# Mutating a nanobody against ribonuclease VapC

The target is bacterial ribonuclease VapC: MVRALFDTNILIDYLSGILQAKKELAHYEYRAISTITWMEVMVGAQPDDEAAIRGWLASFDVLELDSQIADRAVAIRRTKKLRLPDAIVRATAQVHSLLLVSRNTKDFSADEPGIRVPYKV

The starting nanobody, numbered sequentially along its chain, is: QVQLVESGGGLVQPGGRLRLSCAASGFTFDKYKMQWYRQSPGTERELVAAIWTDGSDADYGDSVKGRFTISRDNAKTTVYLEMNSLKPEDTATYYCSAKNFGGSYWGRGTQVTVSS

Backbone model:
């Protein structure tokens, strides 16, 4: 059973009503996000939507940034030139052995092990 | 220049039927989830129904589930609400809304009154 960590763009697609995001999320019994993703979604949430979005985000396993993830993120940032938030997301997936699901092809290549780019919009 | 124009409201007897339409222009219609809300005087606006961008999935408020059906025609940039088995408590102003993560557009509303 594949266990997945979702990047912010997948969640924003879902919240915007993009069916491909809904279908992608439904493929996984275990769905996680990093604290970075949680924060990025909540920063963009409109006041009227905040309570509903917060409730929906609670359906994900929100994985905290701990020292192990921080160390891995530093190593990733140094070698791959990802911005630090993206490095933390990647590190979270690596430390927890999760498939990273993202539309961010600029920073995450589908050719790399452990990365899935599920659709284009 | 975004426009959402509701139509099809009116006075109907309990148990009756109405079909609301919302004609949309000025934005990329198929990139937005479409919604119907309603509001009675003295109450907060209530979500009635929502439909995903390609029209293949919909969500309904508990009070209307099984009686109302939302649909969309992306070629005509129009969303519909079929309202069956109408009750006096369905009396409200019905608003069309287009929503994505960045915000919402709203119509001016159309009145539905269910009364003997």
């Amino acid at each position: 059973m594949v266990r997945a960590l979702f990047d912010t763009n997948i969640l924003i697609d879902y919240l915007s009503g993009i069916l491909q995001a809904k279908k992608e999320l439904a493929h996984y019994e275990y769905r996680a996000i990093s604290t970075i993703t949680w924060m990025e979604v909540m920063v963009g949430a409109q006041p009227d939507d905040e309570a509903a979005i917060r409730g929906w985000l609670a359906s994900f396993d929100v994985l905290e940034l701990d020292s192990q993830i921080a160390d891995r993120a530093v190593a990733i940032r140094r070698t791959k030139k990802l911005r630090l938030p993206d490095a933390i997301v990647r590190a979270t997936a690596q430390v927890h052995s999760l498939l990273l699901v993202s539309r961010n092809t600029k920073d995450f290549s589908a050719d790399e092990p452990g990365i899935r780019v599920p659709y284009k919009v | 220049q975004v426009q959402l124009v509701e139509s099809g409201g009116g006075l109907v007897q309990p148990g009756g039927r109405l079909r609301l339409s919302c004609a949309a222009s000025g934005f990329t219609f198929d990139k937005y989830k479409m919604q119907w809300y309603r509001q009675s005087p003295g109450t907060e606006r209530e979500l009635v129904a929502a439909i995903w961008t390609d029209g293949s999935d919909a969500d309904y408020g508990d009070s209307v589930k099984g009686r109302f059906t939302i649909s969309r025609d992306n070629a005509k940039t129009t969303v519909y609400l079929e309202m069956n088995s109408l009750k006096p408590e369905d009396t409200a102003t019905y608003y069309c809304s287009a929503k994505n993560f960045g915000g919402s557009y709203w119509g001016r509303g159309t009145q539905v009154t269910v009364s003997s």

Each effect described here rests on a computer's assessment of a modelled interface, so structures and outcomes alike are predicted rather than measured.

## 1. Lys31Leu

What happens when Lys31Leu replaces a positive charge in the nanobody's CDR1 loop with a hydrophobic side chain? The variant ranks worse than its parent, the best design so far, which here is the starting sequence. Neither has a reliable placement on VapC, so contacts cannot explain the difference. Lys31 stays.

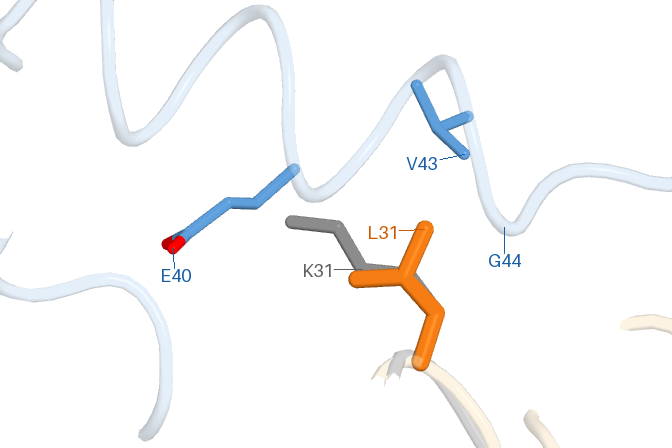
Lys31Leu near target Glu40, Val43 and Gly44, with the parent laid onto the variant's pose, the old side chain gray, the new one orange and target residues blue. In every panel, a dashed line is a polar contact in that particular model; only those that persist from model to model count as bonds in the text.

## 2. Phe101Met

Can a flexible side chain stand in for an aromatic ring in CDR3, as in Phe101Met? The mutation is predicted to weaken binding. Methionine is still hydrophobic but lacks phenylalanine's broad, rigid face. That may matter, although the docking is uncertain with either residue. The parent keeps Phe101.

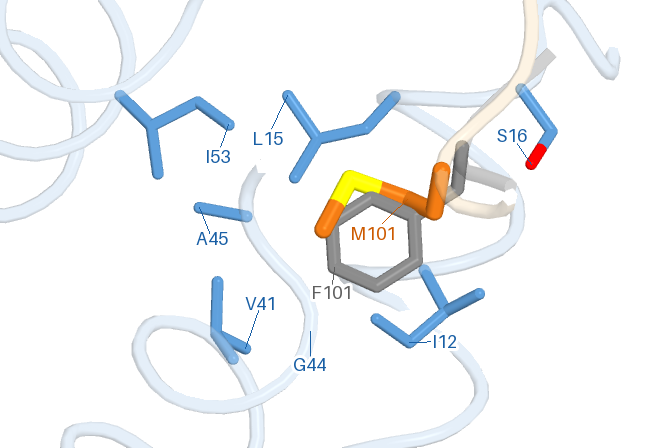
Phe101Met with target Ile12, Leu15, Ser16, Val41, Gly44, Ala45 and Ile53.

## 3. Thr53Val

How does CDR2 respond to Thr53Val, which exchanges a hydroxyl for a methyl group? The exchange is computed to be unfavorable. The two side chains have almost the same shape and differ mainly in polarity, but with no trustworthy pose for either design, the cause remains open. Threonine is retained.

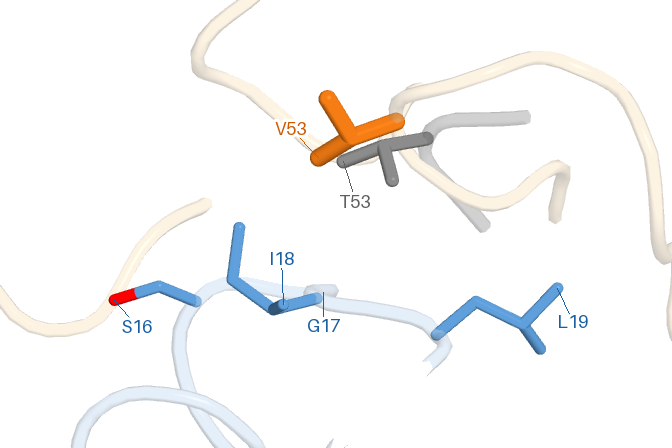
Thr53Val beside target Ser16, Gly17, Ile18 and Leu19.

## 4. Lys33Glu

What does reversing a charge in CDR1 with Lys33Glu do? It is predicted to diminish binding. Glutamate is shorter than lysine as well as opposite in charge. Because the binder's position is unsettled before and after, neither property can be tied to a particular target residue. The mutation is dropped.

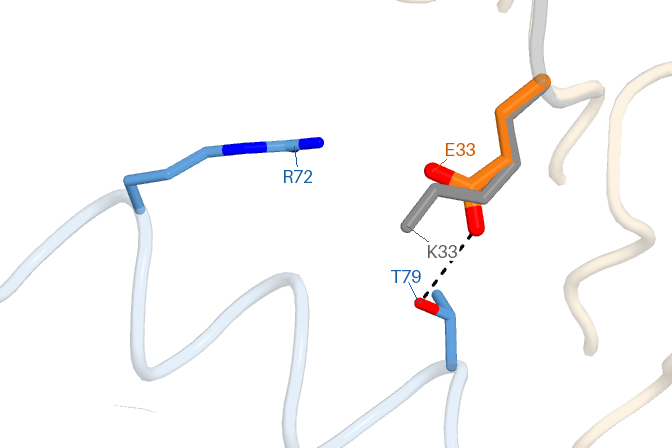
Lys33Glu near target Arg72 and Thr79, with the parent laid onto the variant's pose.

## 5. Asp57Arg

How does the opposite reversal, Asp57Arg in CDR2, compare with the parent? This variant ranks worse. A short acidic side chain becomes a long basic one, which would suit quite different partners, but neither model is dependable enough to identify them. Asp57 remains.

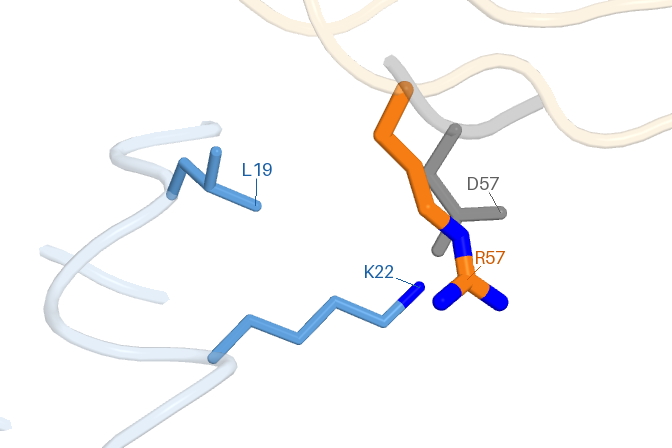
Asp57Arg alongside target Leu19 and Lys22.

## 6. Phe101Leu

Does the branched side chain introduced by Phe101Leu suit CDR3? Leucine is predicted to weaken binding, and the parent is unchanged. Again there is no firm pose to inspect. Still, two nonaromatic hydrophobic residues have now fallen short here, which suggests that the size or flatness of the ring matters.

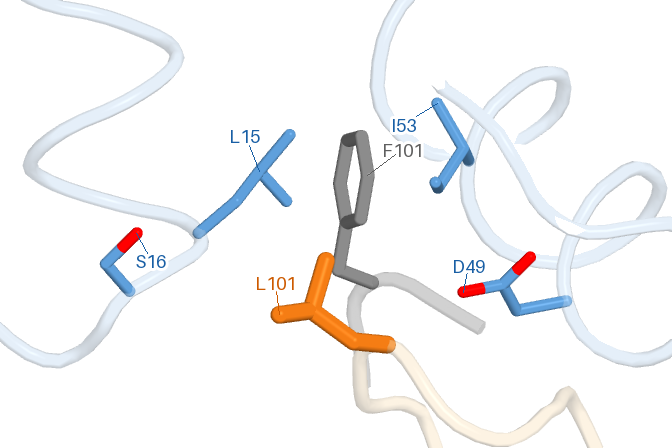
Phe101Leu with target Leu15, Ser16, Asp49 and Ile53, the parent laid onto the variant's pose.

## 7. Thr53Leu

What if CDR2 takes a longer hydrophobic residue through Thr53Leu? The variant ranks about level with the parent. Whereas the parent has no dependable pose, this model rests the binder's Leu53 against Gly17 and Ile18 in a target loop. Leucine can evidently be accommodated there, but the contacts bring no computed advantage, so Thr53 stays.

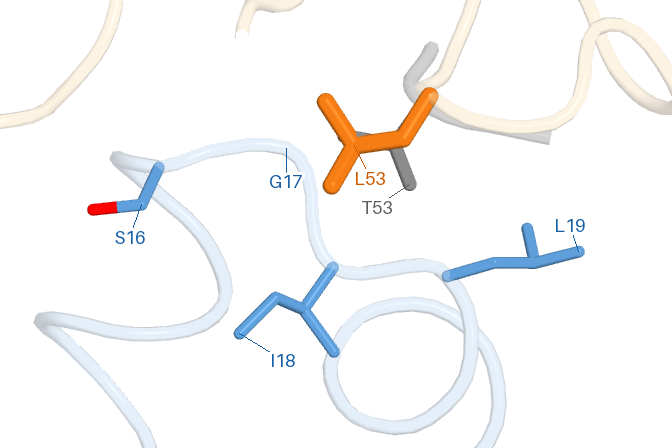
Thr53Leu beside target Ser16, Gly17, Ile18 and Leu19.

## 8. Trp52Val

What comes of shrinking a large aromatic residue in CDR2 with Trp52Val? The mutation is predicted to strengthen binding, and this variant becomes the parent. The tryptophan design could not be placed reliably, but Val52 sits against the target's Gly17 and Leu19. Glycine has no side chain, so a compact hydrophobic group can approach its backbone while also meeting the nearby leucine. Tryptophan may simply be too bulky for that fit.

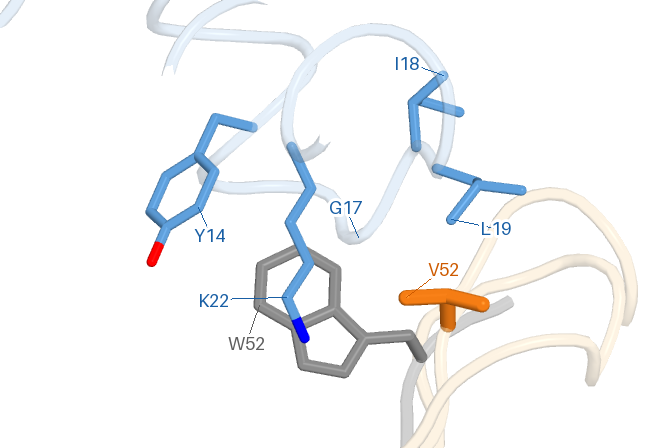
Trp52Val with target Tyr14, Gly17, Ile18, Leu19 and Lys22.

## 9. Lys33Arg

Is keeping the positive charge enough when Lys33Arg is made in CDR1? The variant ranks far worse. In the parent, Lys33 lies against the target's Gly17, whereas with arginine the whole pose becomes uncertain. Since glutamate also fared poorly here, lysine's slender shape may count along with its charge. Lysine is kept.

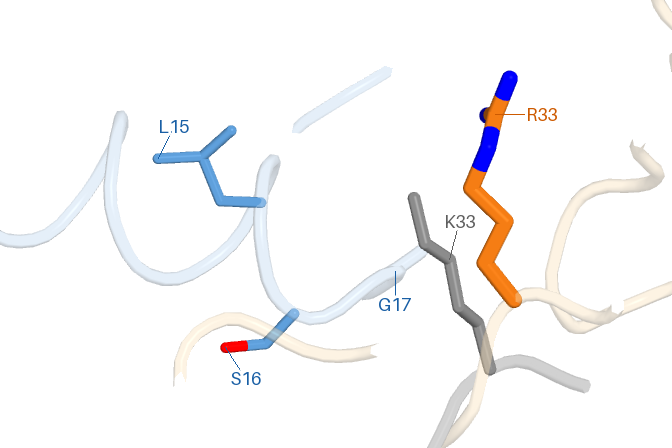
Lys33Arg next to target Leu15, Ser16 and Gly17.

## 10. Ala58Trp

Is there a use for more bulk in CDR2, as supplied by Ala58Trp? The change is computed to be strongly unfavorable and is discarded. Ala58 makes no consistent contact with the target, yet the tryptophan variant no longer docks convincingly. Direct contacts do not account for this, though so large a ring might disturb the neighboring binder residues.

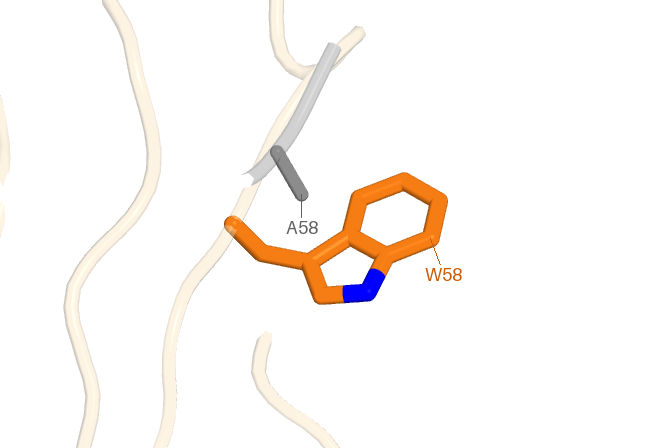
Ala58Trp, with no target residue close enough to be drawn.

## 11. Lys99Arg

How does CDR3 take Lys99Arg, an exchange of one basic residue for another? It is predicted to diminish binding sharply. The parent's Lys99 forms a salt bridge with Asp49 on a target helix, and the variant has no credible pose. Arginine can pair with aspartate in principle, so the likely difficulty is the reach or width of its flat guanidinium group. Lys99 stays.

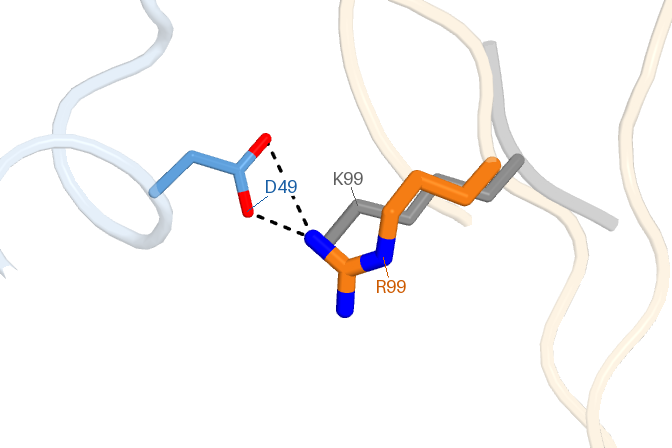
Lys99Arg with target Asp49.

## 12. Val52Ser

What happens if Val52Ser makes this CDR2 position smaller still, and polar? Serine is predicted to weaken binding greatly. Valine's packing against target Gly17 and Leu19 gives way to an unreliable pose. Taken together, tryptophan, valine and serine suggest that the site wants a modest side chain with enough hydrophobic surface to meet the leucine. Valine is retained.

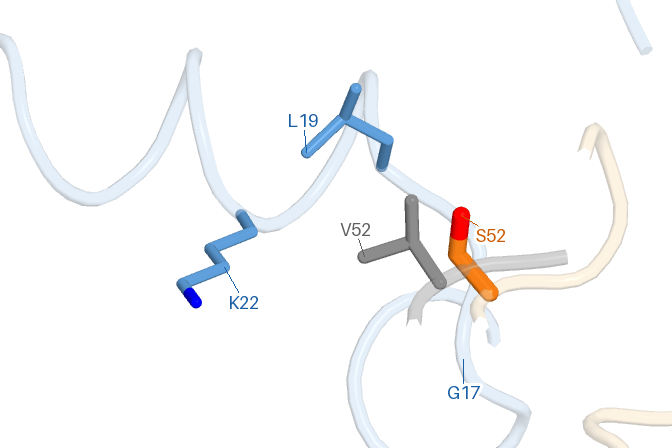
Val52Ser beside target Gly17, Leu19 and Lys22.

## 13. Asp57Glu

How much difference does one extra methylene group make in Asp57Glu? The variant ranks much worse, so the parent stands. The binder's Asp57 rests on target Leu19 and forms a salt bridge with target Lys22, while the glutamate design cannot be positioned with confidence. With arginine also unfavorable earlier, this CDR2 position appears to need both a negative charge and a short reach.

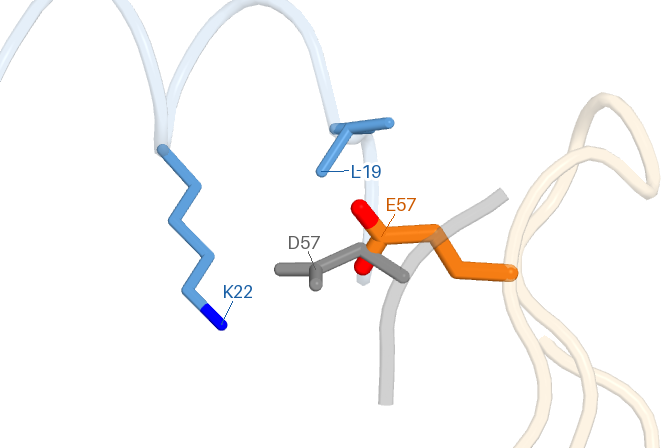
Asp57Glu alongside target Leu19 and Lys22.

## 14. Asp54Val

What about removing a different CDR2 charge with Asp54Val? This is predicted to boost binding, and Val54 is carried forward. Both the old and the new side chain only graze the target's Leu19, so the contacts say little about why. One possibility is that a nonpolar residue is easier to hold near leucine than a carboxylate, which prefers to stay surrounded by water.

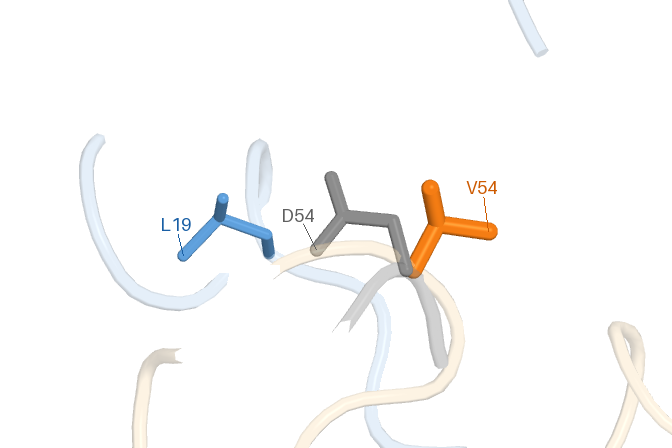
Asp54Val near target Leu19.

## 15. Gly102Pro

How does stiffening CDR3 with Gly102Pro affect the design? The mutation is predicted to strengthen binding greatly, and the variant takes over as parent. Gly102 made a backbone hydrogen bond to the target's Gln46. Proline keeps such a bond and adds packing against target Gly44.

The effects spread further. The binder's Lys33 gains a hydrogen bond to the backbone of target Tyr14 and a backbone-to-backbone bond with target Ser16. The binder's Lys99 now packs against target Asp49, while its Asn100 loses contact with Ser16. Proline's ring restricts the backbone, so it plausibly holds CDR3 in a shape that seats the whole binder better.

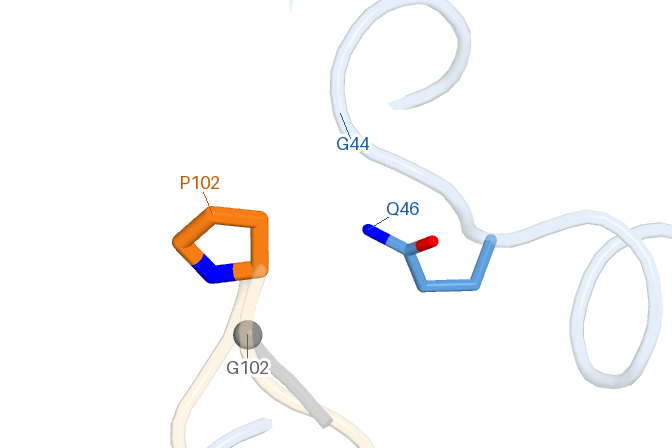
Gly102Pro with target Gly44 and Gln46.

## 16. Lys33Arg

What does Lys33Arg do in a parent that now carries Val54 and Pro102? It is again computed to be strongly unfavorable, and lysine stays. This time arginine reproduces the local contacts: the hydrogen bonds to the backbones of target Tyr14 and Ser16, and the packing on Ser16 and Gly17.

The losses lie elsewhere. The binder's Asp57 gives up its salt bridge with target Lys22, and its Ser104 no longer packs against target Gln46. The bulkier arginine may shift the binder enough to loosen both CDR2 and CDR3, so a mutation's own contacts are only part of its effect.

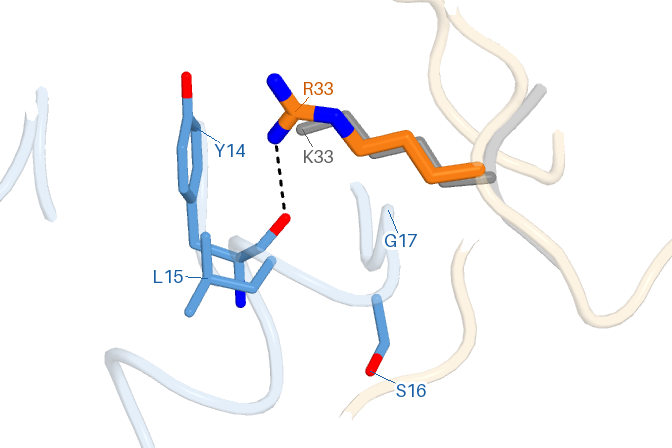
Lys33Arg next to target Tyr14, Leu15, Ser16 and Gly17.

## 17. Gly103Asn

What follows when Gly103Asn gives another CDR3 glycine a side chain? The variant ranks better and becomes the parent. Neither residue touches the target consistently, so no direct contact explains the gain. Asparagine can adopt some of the turn conformations that glycine favors while being less flexible, and it might steady the loop.

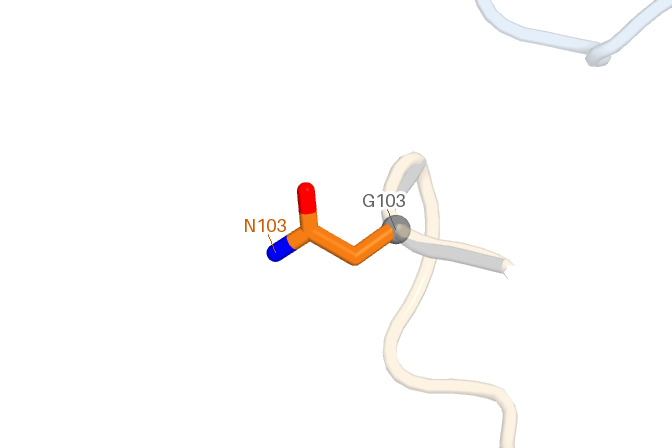
Gly103Asn, with no target residue near enough to appear.

## 18. Thr53Val

How does Thr53Val fare in CDR2 of the current parent? It is predicted to diminish binding severely and is not adopted. Thr53 lies against target Gly17 and shares a backbone-to-backbone hydrogen bond with it, whereas the valine variant has no reliable pose.

Valine could make the same backbone bond, so the contacts leave the loss unexplained. Nor is a hydroxyl clearly essential, since leucine was neutral in the starting design. Valine's second methyl group, held close to the backbone, may be the awkward feature.

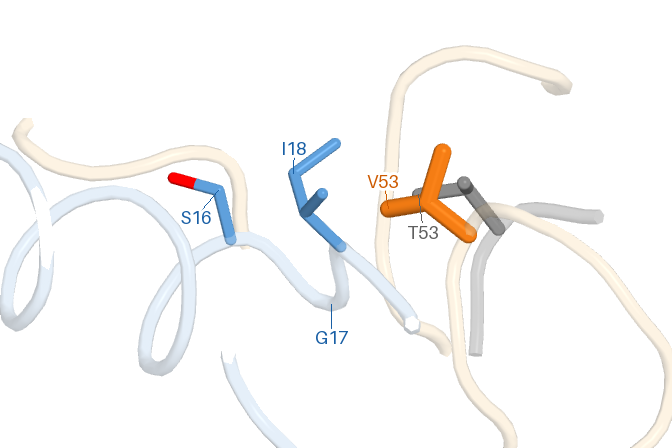
Thr53Val with target Ser16, Gly17 and Ile18, the variant laid onto the parent's pose.

## The resulting design

The best design overall carries Trp52Val, Asp54Val, Gly102Pro and Gly103Asn. It ranks far better than the starting nanobody, and its interface is predicted with confidence.

Its sequence is: QVQLVESGGGLVQPGGRLRLSCAASGFTFDKYKMQWYRQSPGTERELVAAIVTVGSDADYGDSVKGRFTISRDNAKTTVYLEMNSLKPEDTATYYCSAKNFPNSYWGRGTQVTVSS

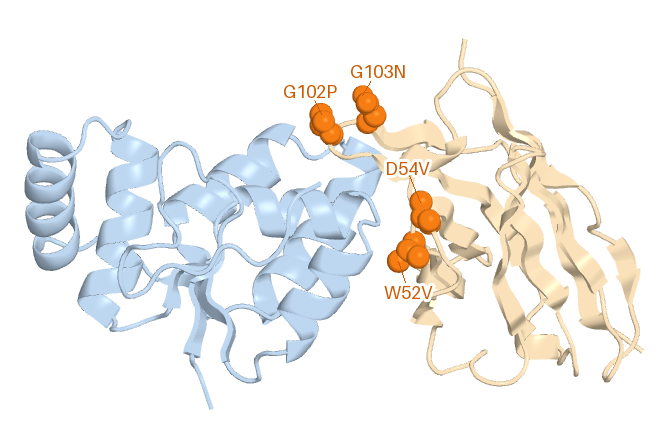
The whole final complex, with the target pale blue, the binder pale orange and the side chains that differ from the start as orange spheres.

## What VapC wants from a binder

Around target Ser16 to Lys22, the predictions favor a close fit to the backbone with acidic residues alongside. The binder's Lys33 and Thr53 make backbone hydrogen bonds with Ser16 and Gly17, respectively, and a compact hydrophobic Val52 covers Gly17 and Leu19. The binder's Asp57 and Asp59 both form salt bridges with Lys22, although only Asp57 was varied. Nearby, valine is preferred to aspartate at binder position 54.

In CDR3, the predictions favor an aromatic anchor in a restrained loop. Phe101 packs against target Ile12, Leu15, Val41, Gly44, Ala45 and Ile53, and its backbone bonds to Ser16. Pro102 meets target Gly44 and Gln46, with Asn103 perhaps supporting the loop. Target Asp49 receives a salt bridge from Lys99 and a hydrogen bond from Ser104, which also lies against Gln46. The framework's Trp106 rests on target Asp48; like Ser104, it was never mutated.

The predictions disfavor several seemingly conservative changes to the binder: arginine at 33 or 99, glutamate at 57 and valine at 53. They also argue against tryptophan or serine at 52 and tryptophan at 58. With less certainty, because the poses were unreliable, they count against leucine at 31, charge reversal at 33 or 57, and methionine or leucine at 101. On this modelled surface, the length and shape of a side chain appear to matter even when its charge is preserved.